# Designing an antibody against YqfC

Target, sporulation protein YqfC from unclassified Bacillota: MQREGSAVERERPSVAERLVHALDLPPEVLLNVPKTTLIGNVQVLVENHLGLLQYDPRAMRIRTARGELVITGAGLRIGSILPRELVVDGRIVHVELRR

Starting antibody Fv, numbered sequentially along each chain: VH: EVQLVQSGAEVKKPGESLRISCKGSGYIFERYVIEWVRQMPGKGLEWMGDIDPEFSYTNYSPSFQGHVTISADKSISTAYLQWSSLKASDTAMYYCARHPVLDNYKDIYWGQGTLVTVSS VL: DIVMTQTPLSLPVTPGEPASISCKSSQSLLLLQYLENQYTWYLQKPGQSPQLLIYWVSNRYSGVPDRFSGSGSGTDFTLKISRVEAEDVGVYYCQNRFGDRITFGQGTKLEIK

Structure prediction before any mutation:
Amino acid sequence: MQREGSAVERERPSVAERLVHALDLPPEVLLNVPKTTLIGNVQVLVENHLGLLQYDPRAMRIRTARGELVITGAGLRIGSILPRELVVDGRIVHVELRR
Amino acid sequence: EVQLVQSGAEVKKPGESLRISCKGSGYIFERYVIEWVRQMPGKGLEWMGDIDPEFSYTNYSPSFQGHVTISADKSISTAYLQWSSLKASDTAMYYCARHPVLDNYKDIYWGQGTLVTVSS
Amino acid sequence: DIVMTQTPLSLPVTPGEPASISCKSSQSLLLLQYLENQYTWYLQKPGQSPQLLIYWVSNRYSGVPDRFSGSGSGTDFTLKISRVEAEDVGVYYCQNRFGDRITFGQGTKLEIK
Repeated sequence: MQREGSAVERERPSVAERLVHALDLPPEVLLNVPKTTLIGNVQVLVENHLGLLQYDPRAMRIRTARGELVITGAGLRIGSILPRELVVDGRIVHVELRR
Repeated sequence: EVQLVQSGAEVKKPGESLRISCKGSGYIFERYVIEWVRQMPGKGLEWMGDIDPEFSYTNYSPSFQGHVTISADKSISTAYLQWSSLKASDTAMYYCARHPVLDNYKDIYWGQGTLVTVSS
Repeated sequence: DIVMTQTPLSLPVTPGEPASISCKSSQSLLLLQYLENQYTWYLQKPGQSPQLLIYWVSNRYSGVPDRFSGSGSGTDFTLKISRVEAEDVGVYYCQNRFGDRITFGQGTKLEIK
């Protein structure tokens, strides 16, 4: 079965103004969701990750709030590591969110 | 059943070349990484490097970079460890092991080892 | 490079008593704090190839008795045997499988005294 899956899903205004902004598009909601940017087949930028679970030249597994982000390929390496941002360079063959 | 069968023991002299083998059976060979581990007499395990047979990507420990060559021939499900010029300090037991690309901590199988003796 | 340091290197144990083996990594805290789960433990029984005991710091491999347990965080990891049996004799290795820099500890020889 698997693989599936997924076989694809937040300014110092007044308190009232902050609640309205939170309902529209709050930065805190966006910060709790991973943002994955694939640049061709050579780079993946992952923002708002929760840690790196596996690192080797063939696979990167990255914890997120929505599950594990799994990147496979060849010659994979970390291009940069920042507190909320991880860049994976190499030949990208497959990207999957596993729950 | 999964098996890794290594070539037999070798007795060599310094300066000679050598290639030892690790043949996998009972699984799809190119879907797994093959790694090589050295164990000198009375010493611990040392990771030497590995190969992904599907992409022919090799990685070497800095201690072994330039001293050995790791290769594979997926048409015969075999990985190789090779020296162009043996030294006495290459006397050791050499193991191969396979593991999956993902979750590379699990489903690990080891060969029986190949004893290489290099002496004058 | 990452150096894995095991303590003790020799561990004589009376059967039925507990045993504990420590493994410390020399890794940079900035780089490797994300990879705590990359640590494994192996046992090499006399005359045999190594066998996997513990992966992801604390998960027992299939068929490993529950008297074996792993724990740790950061750079400090521990393997415990709650009650040592004669079949546990051998050399125990910790291993870090970070990226292309995979390393073993020096080994801890467990013997029955």

Every structure, gain, loss and tie described here is computed rather than measured.

## The heavy-chain loops and light-chain CDR1

Problem: Heavy-chain F55 rests on target A74, R91 and V93, and heavy-chain L102 on target V70. What does F55G+L102K do?

Solution: The pair is predicted to impair binding and is dropped. No reliable pose emerges, so lost hydrophobic packing is only a possible cause.

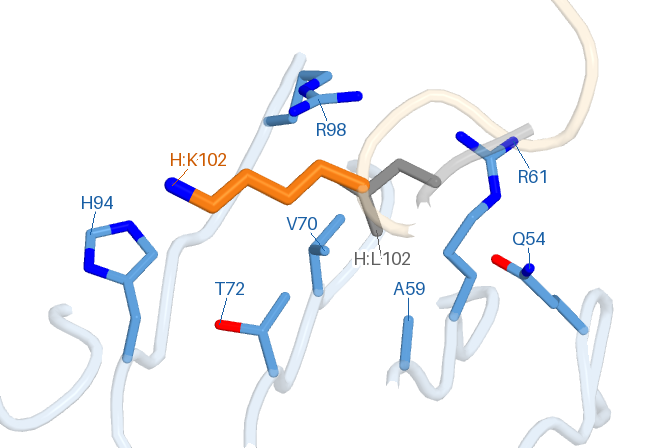
Heavy-chain L102K near target R61 and V70, with the old side chain gray, the new orange and the target blue. The close-ups each come from a single predicted structure, whose polar contacts are dashed; some don't hold up in repeat predictions, and the text doesn't count them.

Problem: Heavy-chain Y57 covers target A74 and G75, while light-chain Y34 meets target L52 and I81. How does Y57K+Y34T fare?

Solution: It is disfavored by the calculation, and the starting design stays. The pose is uncertain, though removing both rings may cost packing.

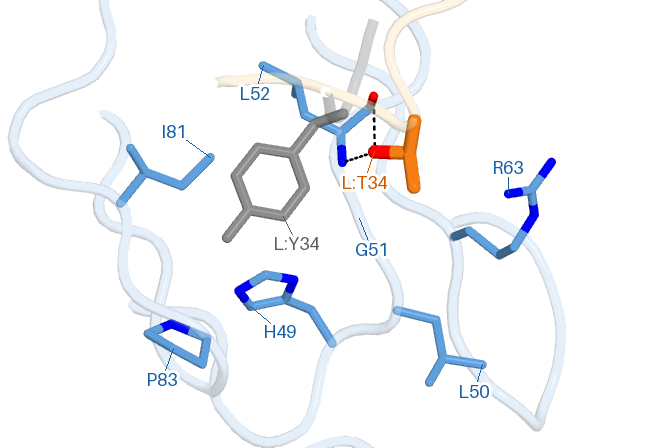
Light-chain Y34T near target L52 and I81.

Problem: Heavy-chain D52 and V101 touch target R58, and the valine's backbone hydrogen-bonds to target Q54. What follows from D52S+V101I?

Solution: This is expected to enhance affinity, and both mutations are kept. Those contacts persist, while heavy-chain F55 trades packing on target R91 for G73. The contacts offer no clear explanation.

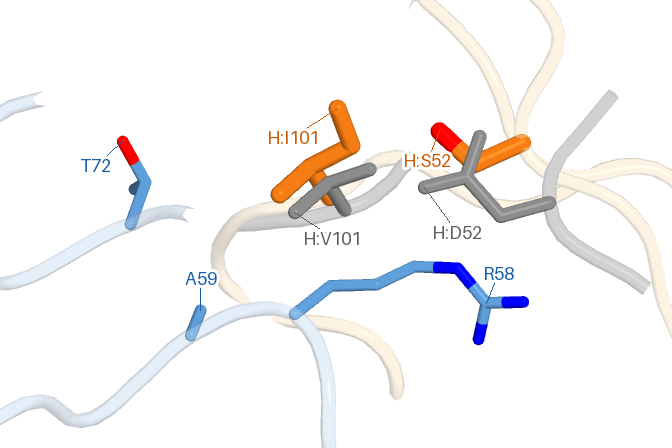
Heavy-chain D52S+V101I near target R58 and A59.

Problem: Heavy-chain L102 lies against target R61 and V70, and light-chain L35 against target L52. What does L102V+L35V bring?

Solution: Superior by the score, it becomes the best design so far. Both valines keep their partners. Heavy-chain D103 gains packing on target R61 and a salt bridge to R98, perhaps because shorter side chains let the loop settle closer.

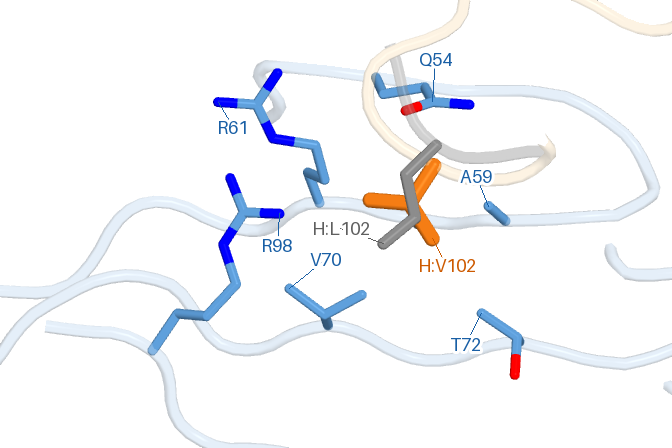
Heavy-chain L102V near target R61, V70 and R98.

Problem: Heavy-chain H99 grazes target R58, and light-chain L30 has no lasting contact. How does H99R+L30E compare?

Solution: The design is more likely to bind, by the model, and is carried forward. Heavy-chain R99 forms a salt bridge with target D56, which may outweigh repulsion from target R58. Heavy-chain S52 gains a hydrogen bond to target R58, while light-chain E30 stays unengaged.

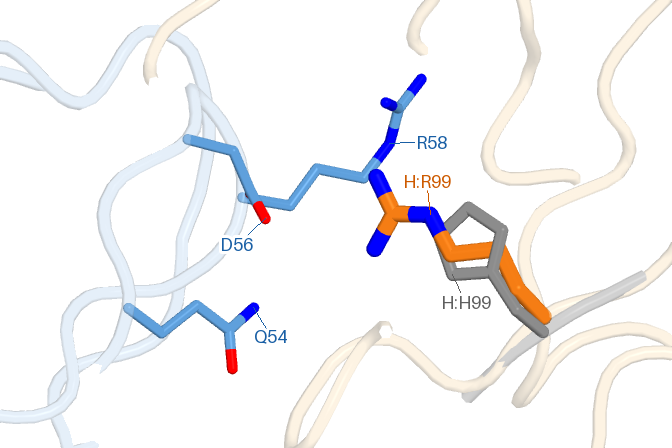
Heavy-chain H99R near target D56 and R58.

Problem: Heavy-chain V33 sits against target R58, and heavy-chain Y105 brushes target R61. What happens with V33Y+Y105S?

Solution: The calculation strongly disfavors it, so it is discarded. The new tyrosine hydrogen-bonds to target D56 and the R58 backbone, but heavy-chain D50 loses its salt bridge to R58. The bulky ring may displace that arginine.

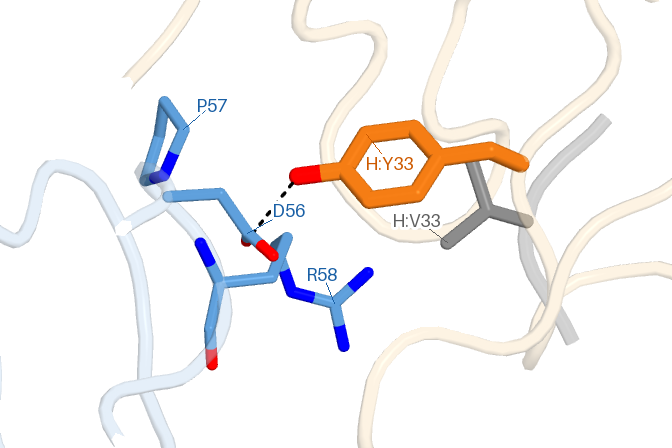
Heavy-chain V33Y near target D56 and R58.

Problem: Heavy-chain F55 now only skims target R91. Light-chain E36 pairs backbones with target L52, touches L53 and forms a salt bridge with R63. What does F55P+E36Y do?

Solution: Binding is predicted to improve, and both mutations stay. The proline nestles against target G73 and V93. The tyrosine keeps the backbone bond and covers target L52 and L53, so added packing plausibly outweighs the lost salt bridge.

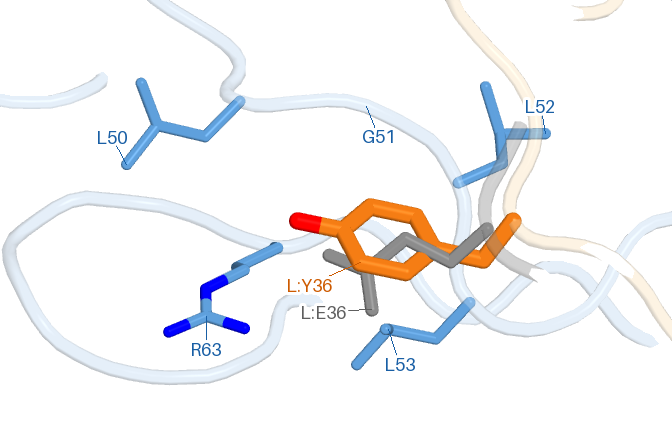
Light-chain E36Y near target L52, L53 and R63.

## Around target R58 and the L52 strand

Problem: Heavy-chain D50 forms a salt bridge with target R58, and heavy-chain V102 contacts target R61 and V70. What about D50R+V102R?

Solution: It is expected to reduce affinity sharply and is dropped. No dependable pose results, but placing arginines beside target arginines probably causes repulsion.

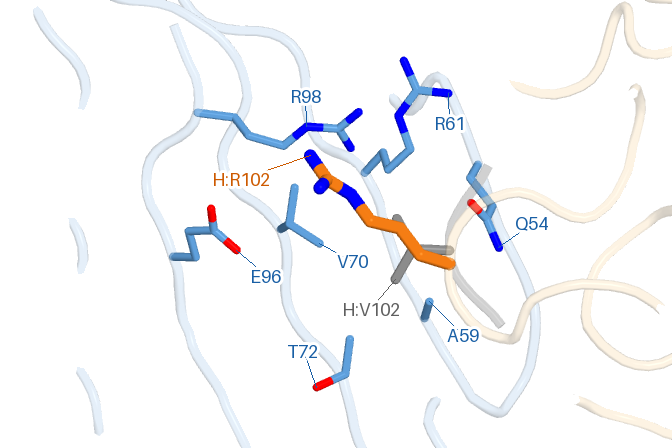
Heavy-chain V102R, laid onto the earlier design's pose, near target R61, V70 and R98.

Problem: Heavy-chain V33 touches target R58. Light-chain Y34 pairs backbones with target L52 and lies across I81, L82 and P83. How does V33R+Y34Q fare?

Solution: Far inferior by the score, it is set aside. The arginine pairs with target D56, and the glutamine retains most of the tyrosine's contacts. Heavy-chain D50 again loses its salt bridge, suggesting that large residues at heavy-chain 33 disrupt it.

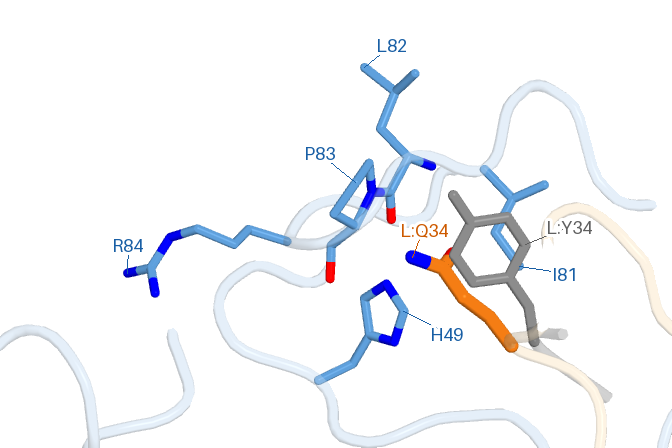
Light-chain Y34Q near target H49, I81 and P83.

Problem: Heavy-chain T58 grazes target R58, while light-chain Y36 covers target L52 and L53. What does T58Q+Y36W change?

Solution: Predicted binding is about the same, and the best design so far stands. The glutamine remains peripheral. The tryptophan keeps the backbone bond to target L52 and packing on L53, which may suffice.

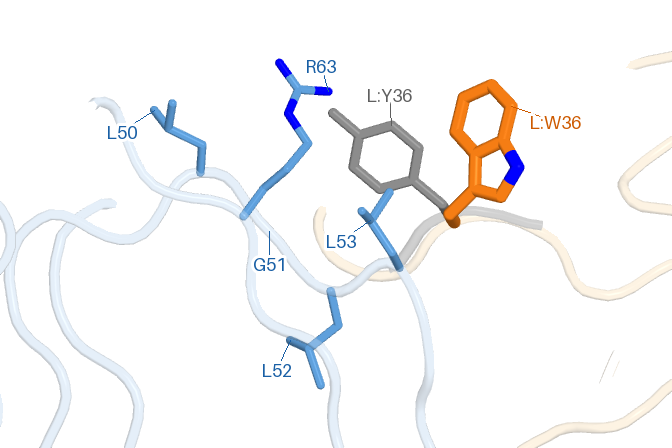
Light-chain Y36W near target L52 and L53.

Problem: Light-chain Y36 rests on target L52 and L53, and light-chain F98 on target Y55. What follows from Y36D+F98D?

Solution: This design is less likely to bind, by the model, and is not kept. Light-chain D36 forms a salt bridge with target R63, but both positions give up packing, probably a poor trade on this nonpolar surface.

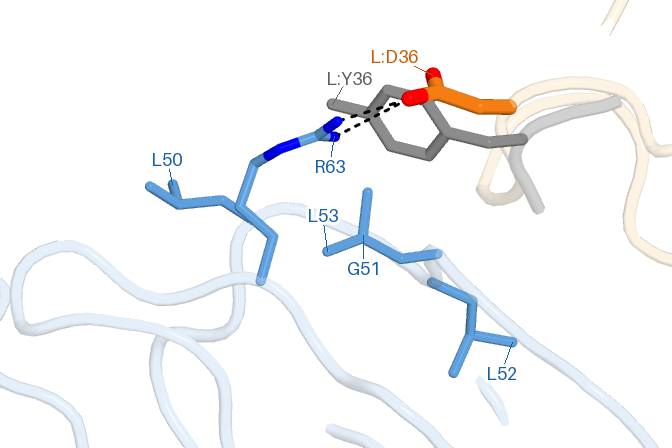
Light-chain Y36D near target L53 and R63.

Problem: Heavy-chain D50 pairs with target R58, and heavy-chain N59 lightly touches target P57 and R58. How does D50Y+N59D compare?

Solution: It is predicted to impair binding and is rejected. The tyrosine only brushes target P57 and R58, and the new aspartate finds no stable partner. The missing salt bridge is the likely cost.

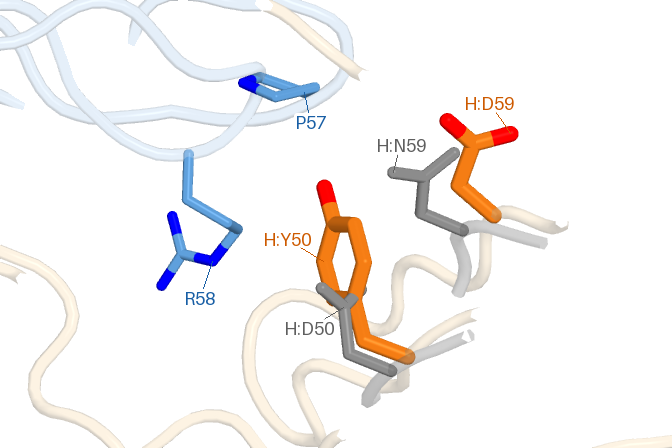
Heavy-chain D50Y+N59D near target P57 and R58.

Problem: Heavy-chain Y105 skims target R61, while light-chain Y34 bonds to the target L52 backbone and spans I81 to P83. What does Y105W+Y34G do?

Solution: The pair is expected to reduce affinity and is dropped. The tryptophan stays marginal, the glycine merely grazes target L50, and light-chain 34 and 36 lose their backbone bonds to target L52. The ring may have steadied this loop.

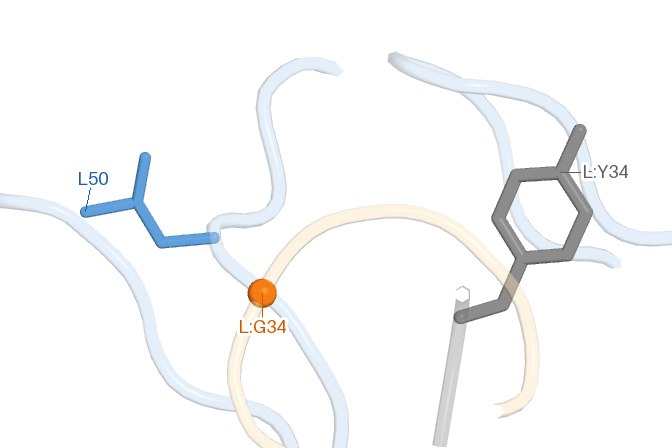
Light-chain Y34G near target L50, with the old binder laid onto the new pose.

Problem: Heavy-chain S52 hydrogen-bonds to target R58, and light-chain Y36 lies on target L52 and L53. What about S52D+Y36K?

Solution: It is inferior by the score, so neither mutation stays. The aspartate touches target R58 without that hydrogen bond, and the lysine loses packing on target L52. Either loss could be responsible.

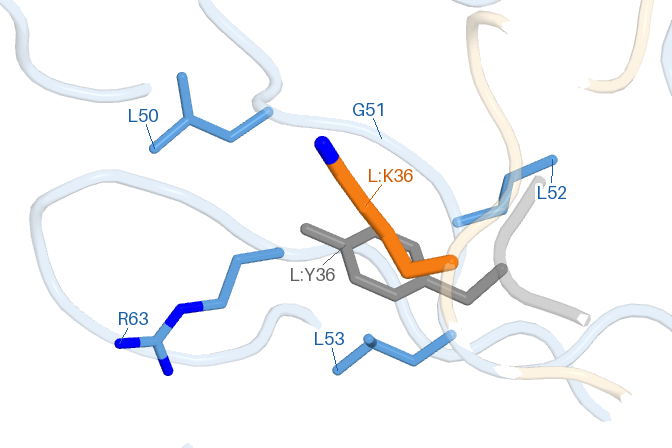
Light-chain Y36K near target L52, L53 and R63.

Problem: Light-chain V35 contacts target L52 and Y55, beside light-chain Y36 on target L52 and L53. How does V35I+Y36E fare?

Solution: The calculation finds little difference, leaving the best design so far in place. The isoleucine also reaches target I78 and the glutamate pairs with target R63, perhaps offsetting the lost ring.

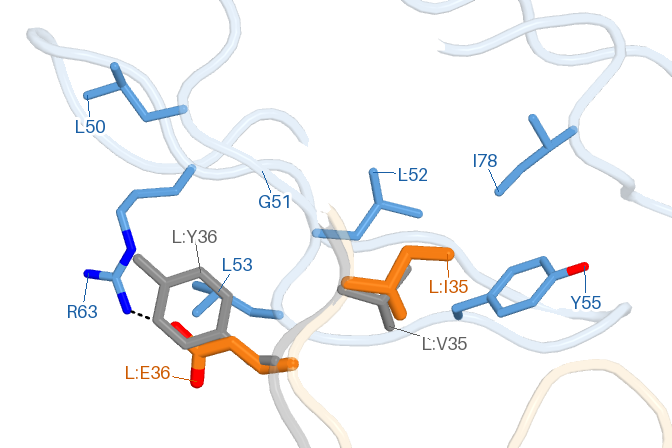
Light-chain V35I+Y36E near target L52, R63 and I78.

Problem: Heavy-chain P55 meets target G73 and V93, and light-chain V35 meets target L52 and Y55. What does P55N+V35F bring?

Solution: Expected affinity is essentially unchanged, and the pair is not adopted. The asparagine only grazes target R91, while the phenylalanine extends to target I78. Loss and gain may cancel.

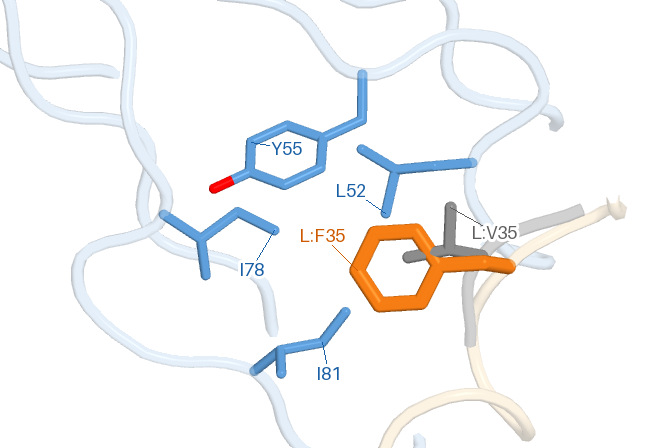
Light-chain V35F near target L52, Y55 and I78.

## Heavy-chain CDR3 at target Q54 and R61

Problem: Heavy-chain I101 and D103 bond through their backbones to target Q54. The isoleucine also touches target R58, and the aspartate forms salt bridges with target R61 and R98. What follows from I101Q+D103T?

Solution: It is disfavored by the calculation and discarded. The backbone bonds survive and the threonine adds hydrogen bonds, but these apparently cannot replace the lost salt bridges and packing.

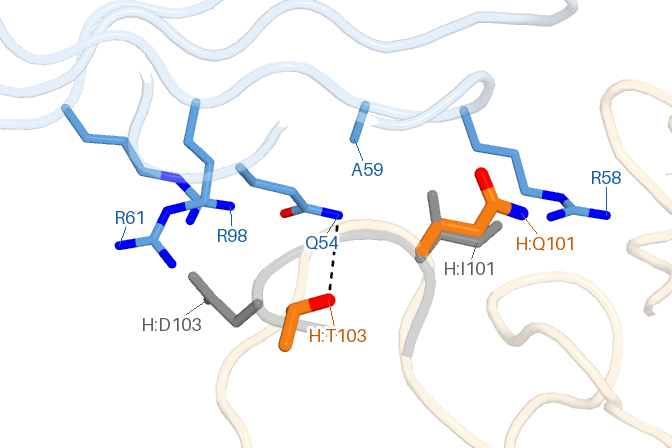
Heavy-chain I101Q+D103T near target Q54, R58, R61 and R98.

Problem: Heavy-chain V102 rests on target R61 and V70, while heavy-chain D103 engages target Q54, R61 and R98. How does V102S+D103P compare?

Solution: Binding is less likely, by the model, and the pair is dropped. The serine has no lasting contact, and the proline simply leans on target Q54. Proline lacks both a charge and a backbone NH, which may explain the vanished salt bridges and backbone bonds.

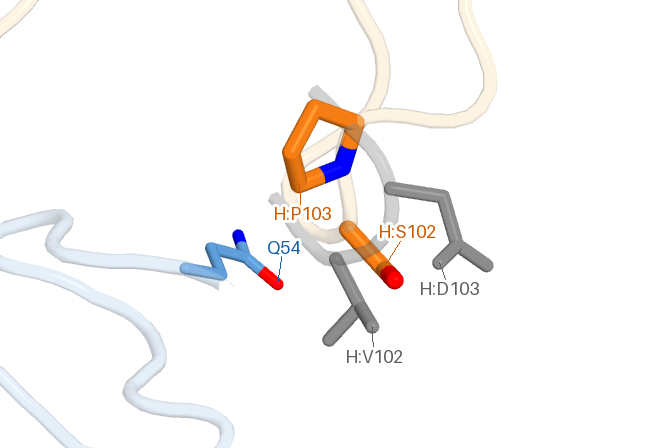
Heavy-chain V102S+D103P near target Q54, with the old binder laid onto the new pose.

## The whole interface

The best design overall carries heavy-chain D52S+F55P+H99R+V101I+L102V and light-chain L30E+L35V+E36Y. It is far superior to the start by the score, and its interface is confidently predicted.

Final sequence: VH: EVQLVQSGAEVKKPGESLRISCKGSGYIFERYVIEWVRQMPGKGLEWMGDISPEPSYTNYSPSFQGHVTISADKSISTAYLQWSSLKASDTAMYYCARRPIVDNYKDIYWGQGTLVTVSS VL: DIVMTQTPLSLPVTPGEPASISCKSSQSLELLQYVYNQYTWYLQKPGQSPQLLIYWVSNRYSGVPDRFSGSGSGTDFTLKISRVEAEDVGVYYCQNRFGDRITFGQGTKLEIK

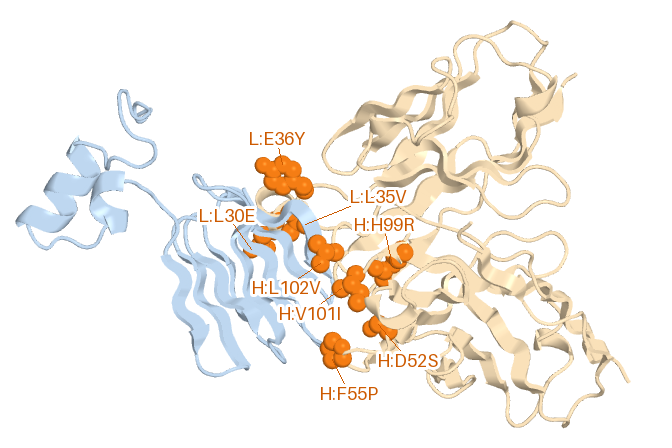
The final complex, with the target pale blue, the binder pale orange and mutated side chains as orange spheres.

Because mutations came in pairs, preferences at single positions are inferences. The predictions favor aspartates at heavy-chain 50 and 103, facing target R58 and the R61/R98 pair respectively. Around them, they favor compact heavy-chain residues: valine at 33 and 102, serine at 52 and isoleucine at 101. Heavy-chain P55 and R99 belong to favored pairs, although the arginine's salt bridge to target D56 is absent from the final model.

On the light chain, the predictions favor aromatic residues at 34 and 98, a hydrophobic residue at 35, and backbone pairing with target L52. Light-chain 36 accepts tyrosine, tryptophan or glutamate in the combinations tried. They argue against bulk at heavy-chain 33, positive charge at heavy-chain 50 or 102, removing either key aspartate, and stripping the rings that cover target Y55 and I81.